# Fitting a minibinder to an IclR regulatory protein

A phenylalanine sits at one side of this site on an IclR regulatory protein from Pseudomonadota, its ring beside a helical patch of leucine and alanine fringed with polar side chains. A 64-residue minibinder was varied against that surface. All structures and outcomes here came from computational prediction, and real binding may differ.

Target: MTGSKEKSGRLQINSVVRGVNILTAIARSDQGLSVREIAEAIGVERQTAYHLVHTLEDTGFIARDDQRNYRLGLRVGALAEAFGRQFSAPDYMLPLVRGLATETGETCYVVGWWQGEIVIIEVAAGANAIRAAEMPHGQYLHAHARAAGKVLLAYAATARMAEYLLNHQPLAKLTENTMTDFKSLQAEFTRIRAEGIGYDNEEFARGTSCMAMPLEAGTAPYALALSAPTERFHAFRETYQQKLAALVQRN

Starting binder: SDDEVEEAFEKLLEEAKDKGIDSSEIKEIVSIFKYMMKEGDLDGEEIMDLMKKMLIKLKRRRRR

The binder's second helix lay across the target's Phe182, Leu166 and Ala162. The following loop met Thr158 and Ala159, and the third helix ran past Glu163 and Asn167. Each candidate made several swaps in the parent, the best design up to that point. Swapped residues always belong to the binder, and residues numbered above 64 to the target.

## The second helix and its neighbors

The first candidate, with asparagine in place of Glu25, tyrosine in place of Glu28 and methionine in place of Leu42, was a weaker predicted binder than the parent. Asn25 hydrogen-bonded to Gln169, and Met42 kept the leucine's partners. Tyr28 traded a hydrogen bond with the Phe182 backbone for one with the Leu165 backbone. Fitting that ring may explain why the binder shifted and its Lys57 left Asn167.

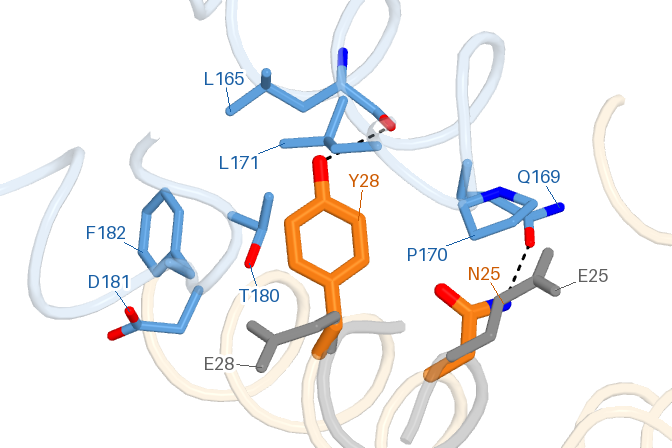
Tyr28 and Asn25 with the target's Leu165, Gln169, Pro170 and Phe182, showing old side chains in gray, new ones in orange and target residues in blue. Here and below, any dashes link polar atoms that lie close in one sampled model; the text counts only contacts that most of the models share.

Introducing proline in place of Ile29, tyrosine in place of Leu42 and isoleucine in place of Leu50 sharply lowered predicted affinity. Tyr42 bonded to the Ala159 backbone but gave up Thr158, Ile50 lost Glu163, and the binder's Glu25 left Gln169 and Pro170. Proline lacks a backbone amide hydrogen and may have strained the second helix.

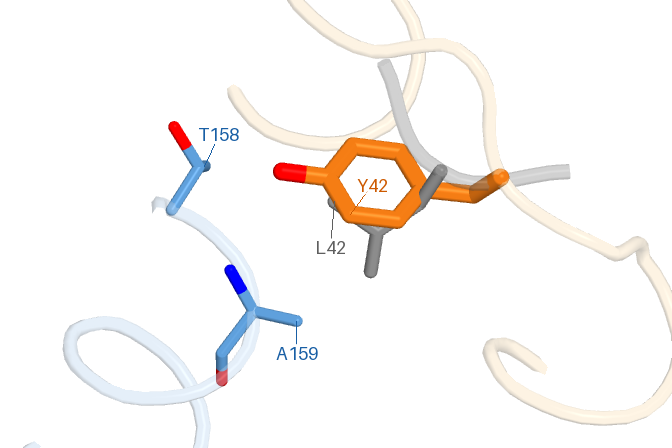
Tyrosine in place of Leu42, beside the target's Thr158 and Ala159.

The effect of serine in place of Glu28, leucine in place of Met36 and histidine in place of Met54 was stronger predicted binding. Leu36 still rested on Ala162 and His54 on Leu166, while the binder's Asp41 gained contact with Thr158. Ser28 only grazed the target, but removing an acid beside Asp181 may have eased repulsion. This candidate became the parent.

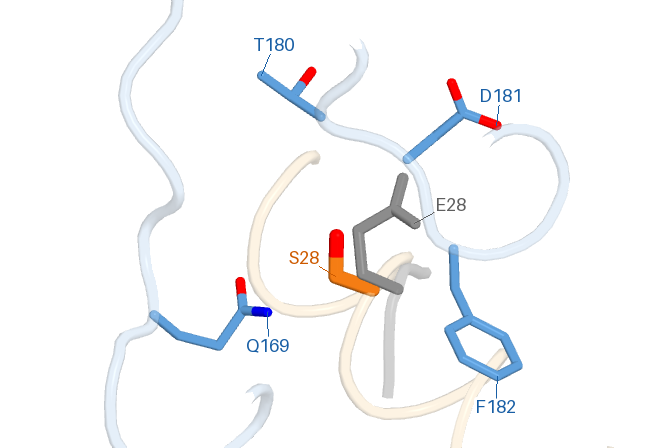
Serine in place of Glu28, near the target's Gln169, Thr180, Asp181 and Phe182.

## The third helix and the polar rim

Next came alanine in place of Lys53, glutamine in place of Lys57 and lysine in place of Arg60, and predicted binding held about level. Ala53 surrendered the salt bridge to Glu163, Gln57 still hydrogen-bonded to Asn167, and position 60 had no lasting contact either way. The bridge therefore looked dispensable, at least in this combination. The parent stayed.

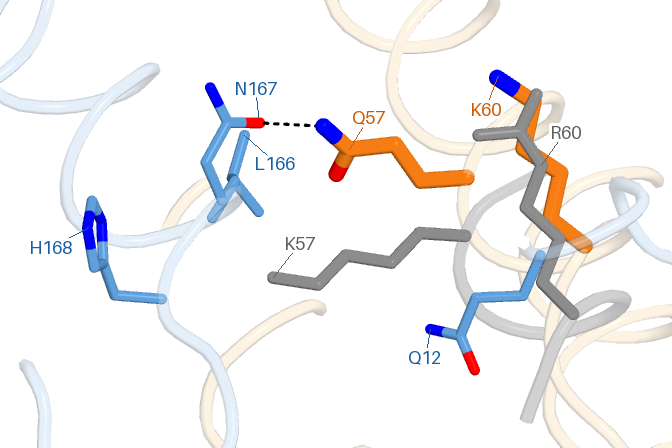
Lys60 and Gln57 with the target's Gln12, Leu166, Asn167 and His168.

The candidate with valine in place of Leu13, asparagine in place of Glu25 and isoleucine in place of Lys59 showed much poorer predicted binding. The shorter Asn25 kept Pro170 but lost Gln169, and the binder shifted, pulling its Asp41 off Thr158 and Leu42 off Ala159. Neither Val13 nor Ile59 held the target, though they could have affected the binder's own fold.

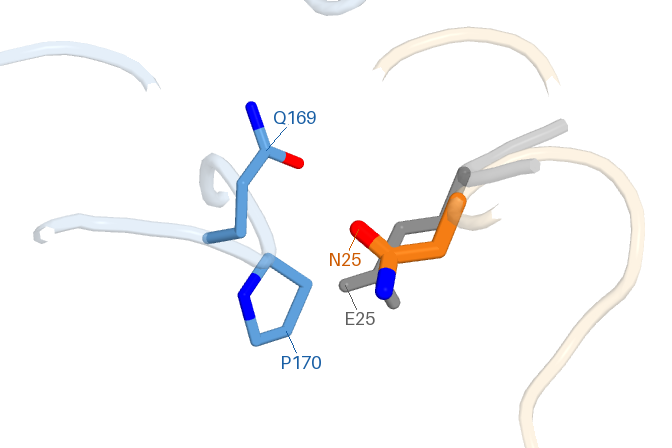
Asparagine in place of Glu25, beside the target's Gln169 and Pro170.

With asparagine in place of Asp41, phenylalanine in place of His54 and tyrosine in place of Arg60, the binder was predicted to be weaker than the parent. Phe54 stayed on Leu166, and Tyr60 merely brushed the target's Gly9 and Arg10. The clearest loss was Asp41's hydrogen bond to Thr158, plausibly because a carboxylate accepts a hydroxyl's hydrogen more strongly than an amide does.

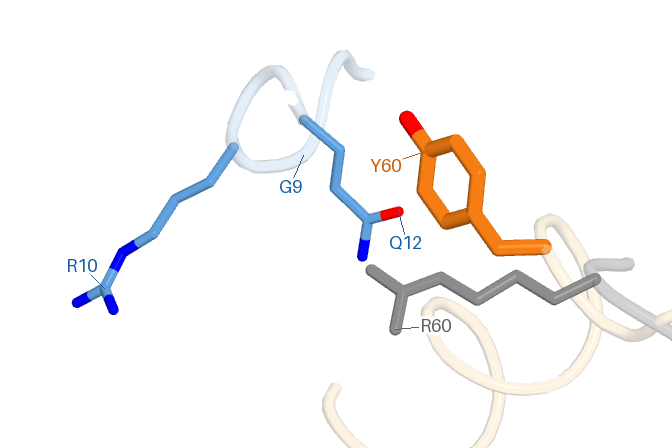
Tyrosine in place of Arg60, near the target's Gly9, Arg10 and Gln12.

## Across Leu166 and Phe182

Introducing lysine in place of Phe33, glutamate in place of Tyr35 and phenylalanine in place of Arg60 cut predicted affinity steeply. Lys33 left Leu166, Glu35 kept Phe182 but lost Gln186, and Phe60 found no partner. The binder moved, and its Ile29 also came off Leu166. Charged side chains were probably poor substitutes for rings against this greasy surface.

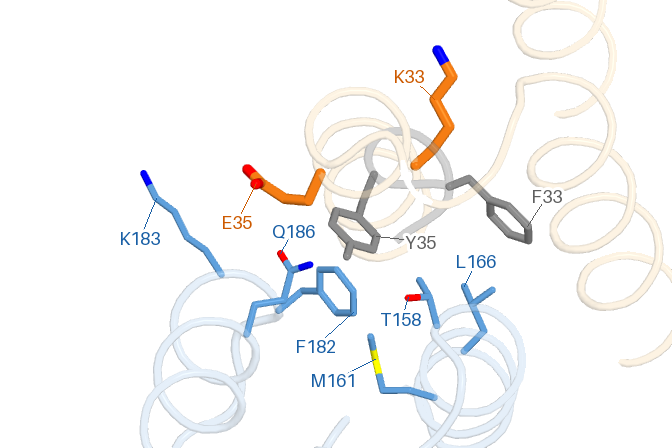
Glu35 and Lys33 with target residues including Leu166, Phe182 and Gln186.

The effect of threonine in place of Ile29, tyrosine in place of Ile32 and histidine in place of Tyr35 was far weaker predicted binding. Thr29 and Tyr32 added hydrogen bonds to Gln169 and Gln186 respectively, but His35 lost Phe182. The binder shifted, taking its Ser31 off Phe182 too and breaking the bond from Asp41 to Thr158. The new polar contacts apparently could not compensate.

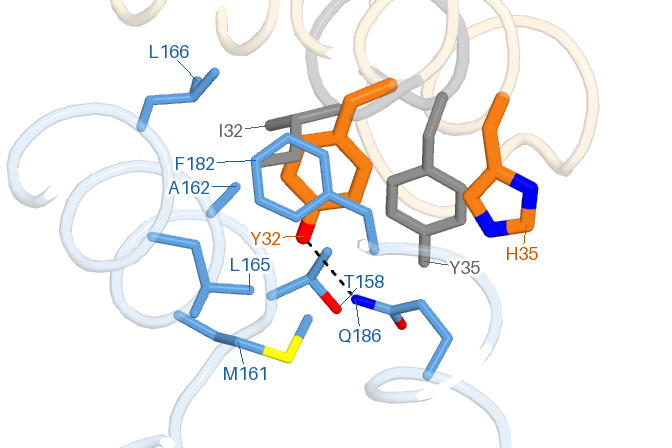
Tyr32 and His35 with the target's Ala162, Leu166, Phe182 and Gln186.

For methionine in place of Ile32, proline in place of Leu42 and serine in place of Leu50, predicted binding worsened greatly. Met32 reached Leu165 but lost Leu166, Pro42 left Ala159, and little Ser50 lost Glu163. As the binder moved, its Phe33 and Asp41 also let go. Removing both leucines may have undermined the loop and third helix together.

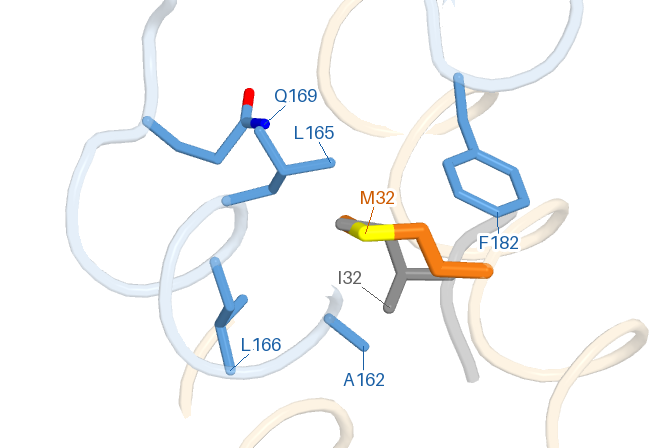
Methionine in place of Ile32, among the target's Ala162, Leu165, Leu166 and Phe182.

## Around Glu163

The candidate with methionine in place of Leu42, tyrosine in place of Leu50 and leucine in place of Lys57 showed far poorer predicted binding. Met42 kept Ala159, and Tyr50 touched both Ala159 and Glu163. Leu57 still met Asn167, but a hydrocarbon side chain could not reproduce the lysine's hydrogen bond to that residue's backbone, which may account for part of the drop.

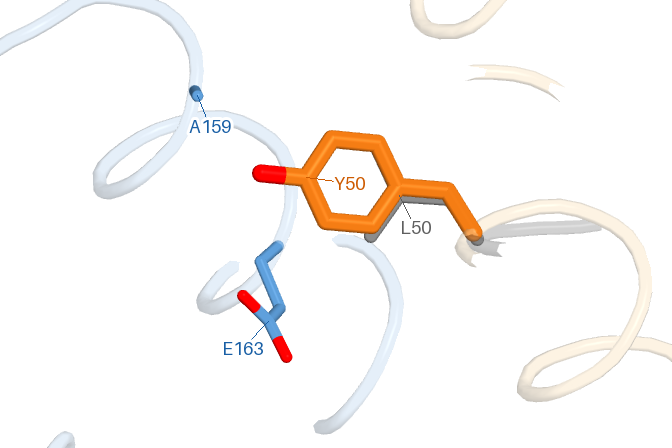
Tyrosine in place of Leu50 by the target's Ala159 and Glu163, with the old binder laid onto the new pose.

With phenylalanine in place of Tyr35, tyrosine in place of Leu50 and leucine in place of Arg60, the binder was a much weaker predicted partner than the parent. Phe35 added Thr158 and Met161, Tyr50 stayed on Glu163, and Leu60 remained free. Elsewhere, the binder's Ile29, Asp41 and Lys57 lost packing against Leu166, Thr158 and Asn167 respectively. Gains around one ring seemed to come with loosening across the site.

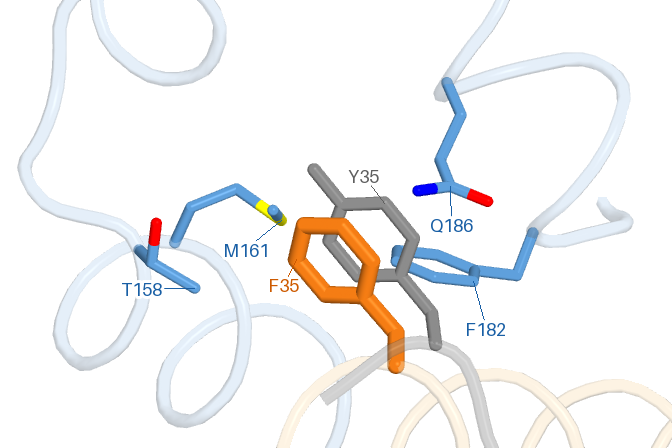
Phenylalanine in place of Tyr35, among the target's Thr158, Met161, Phe182 and Gln186.

Introducing asparagine in place of Glu25, methionine in place of Leu50 and isoleucine in place of Lys59 greatly lowered predicted affinity. Asn25 again lost Gln169, Met50 kept Glu163, and Ile59 gave up a faint contact with the target's Glu6. The binder's Lys57 changed its hydrogen bond to Asn167 and stopped packing there. These modest changes did not fully explain so large a fall.

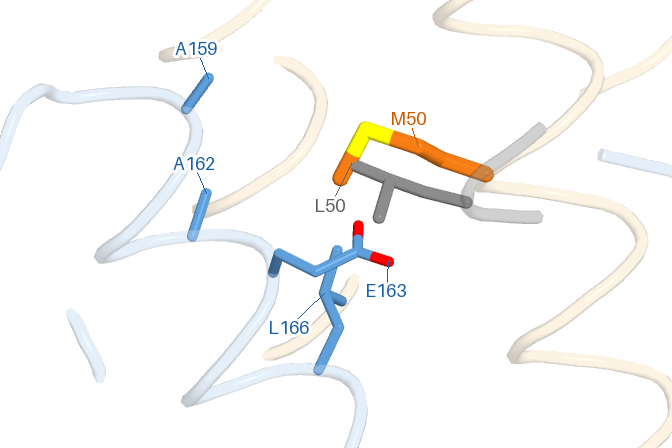
Methionine in place of Leu50, near the target's Ala159, Ala162, Glu163 and Leu166.

## From Lys183 to Pro170

The effect of aspartate in place of Ser31, methionine in place of Ile32 and aspartate in place of Lys38 was stronger predicted binding. Asp31 left Phe182 for Lys183, an electrostatically sensible neighbor, although no salt bridge appeared. Flexible Met32 added Leu165 while keeping Ala162, Leu166 and Phe182, and Asp38 stayed clear of the target. The binder's Ser28 also bonded to the Phe182 backbone, and His54 reached Gln169.

Met32 had appeared earlier in a losing combination, so its value may depend on its neighbors, and no single swap could take the credit. This candidate became the parent.

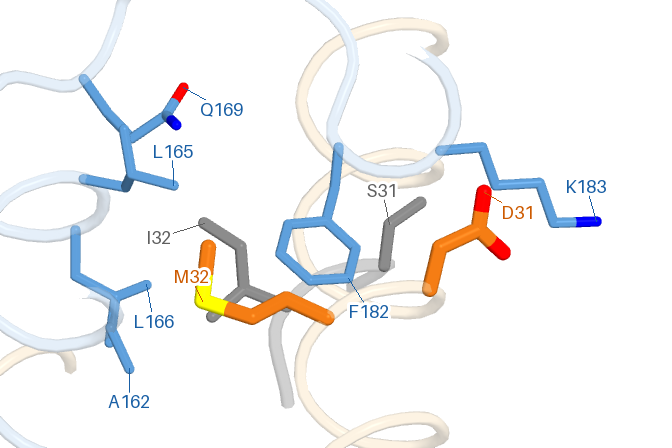
Met32 and Asp31 with the target's Ala162, Leu165, Leu166, Phe182 and Lys183.

With alanine in place of Lys11, asparagine in place of Glu25 and methionine in place of Ile29, predicted binding worsened sharply. Ala11 was away from the interface and Met29 kept Leu166, but Asn25 lost Gln169. The binder shifted, separating its His54 from Gln169 and breaking Asp41's bond to Thr158. Asn25 had now accompanied several losses, including one where it kept Gln169, so shorter reach could not be the whole story.

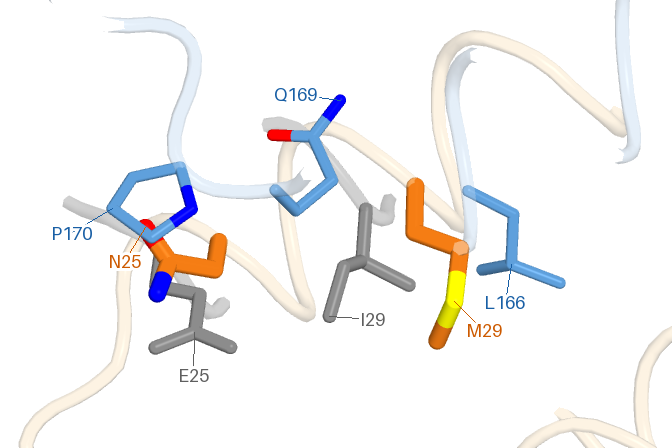
Asn25 and Met29 by the target's Leu166, Gln169 and Pro170, with the old binder laid onto the new pose.

## Along the helix from Thr158

The candidate with phenylalanine in place of Leu42, phenylalanine in place of Asp49 and arginine in place of Lys53 showed much poorer predicted binding. Phe42 kept Thr158 and Ala159, Phe49 only skimmed Glu163, and Arg53 preserved the salt bridge. The binder's Asp41 lost its hydrogen bond to Thr158, perhaps because the neighboring ring disturbed the loop.

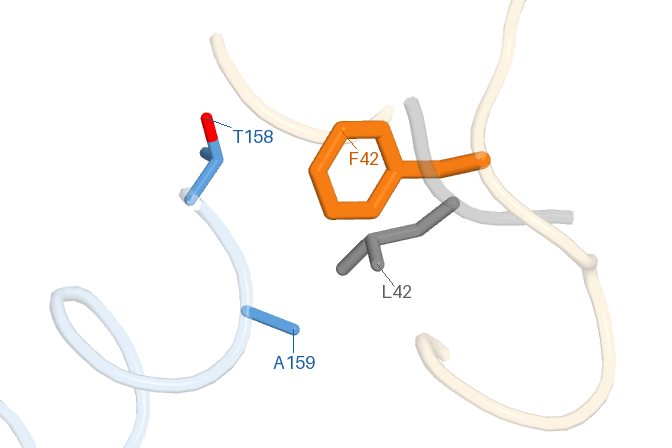
Phenylalanine in place of Leu42, beside the target's Thr158 and Ala159.

With tyrosine in place of Phe33, lysine in place of Tyr35 and methionine in place of Leu50, the binder was predicted to be far weaker than the parent. Tyr33 stayed on Leu166, Lys35 added Thr158, and Met50 added Leu166. However, the binder's Met32 lost Ala162 and His54 lost Gln169. Lysine's charge may have suited the surface of Phe182 less well than an aromatic ring.

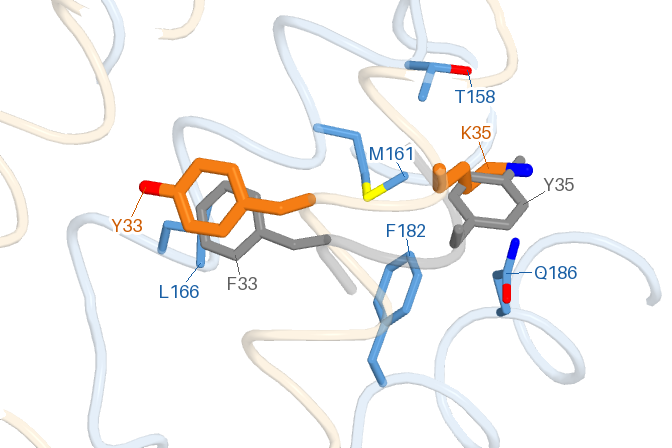
Lys35 and Tyr33 with the target's Thr158, Leu166, Phe182 and Gln186.

Introducing histidine in place of Glu25, histidine in place of Leu36 and tyrosine in place of Lys53 drastically lowered predicted affinity. The binder could not be placed reliably, so its contacts were unknown. The old side chains had met Gln169 and Pro170, Ala162, and Glu163 respectively. A polar ring facing Ala162 was one plausible liability.

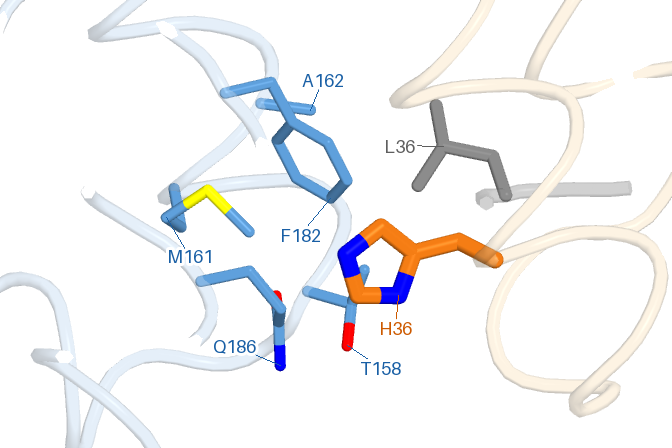
Histidine in place of Leu36, with the target's Thr158, Ala162 and Phe182.

## What this target wants

The best design carried Ser28, Leu36 and His54 from one candidate and Asp31, Met32 and Asp38 from another. It had a confidently modelled interface and was predicted to bind far better than the starting binder.

Final binder: SDDEVEEAFEKLLEEAKDKGIDSSEIKSIVDMFKYLMDEGDLDGEEIMDLMKKHLIKLKRRRRR

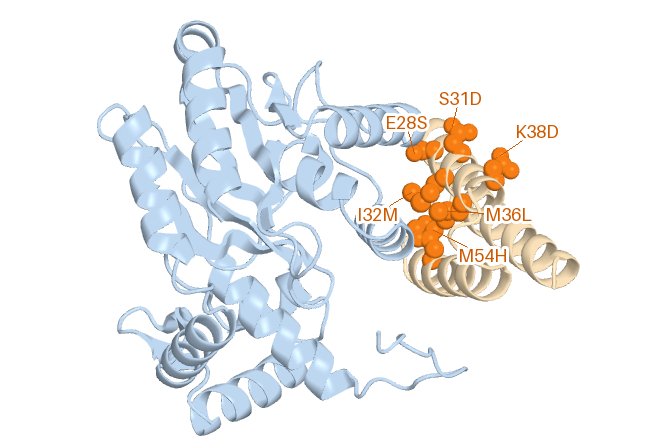
The final complex, with the target in pale blue, the binder in pale orange and side chains that differ from the start as orange spheres.

The predictions favored a hydrophobic center: binder Met32 spanning Ala162, Leu165, Leu166 and Phe182, with Ile29 and Phe33 on Leu166, Leu36 on Ala162, and Tyr35 on Phe182 and Gln186. Leucines at 42 and 50 flanked it. Every candidate replacing either leucine or Tyr35 fared worse, though always alongside other swaps.

At the rim they favored polar side chains: Glu25 by Gln169 and Pro170, small Ser28 at the Phe182 backbone, Asp31 by Lys183, Asp41 bonded to Thr158, His54 by Leu166 and Gln169, and lysine or glutamine at 57 for Asn167. Lys53's salt bridge seemed optional, and the binder's Lys27 remained near the like-charged Lys183.

The predictions argued for avoiding charges at 33 and 35, prolines at 29 and 42, asparagine at 25, and bulky rings at 28, 42 and 50. New contacts seldom helped when the established packing or the bond to Thr158 gave way.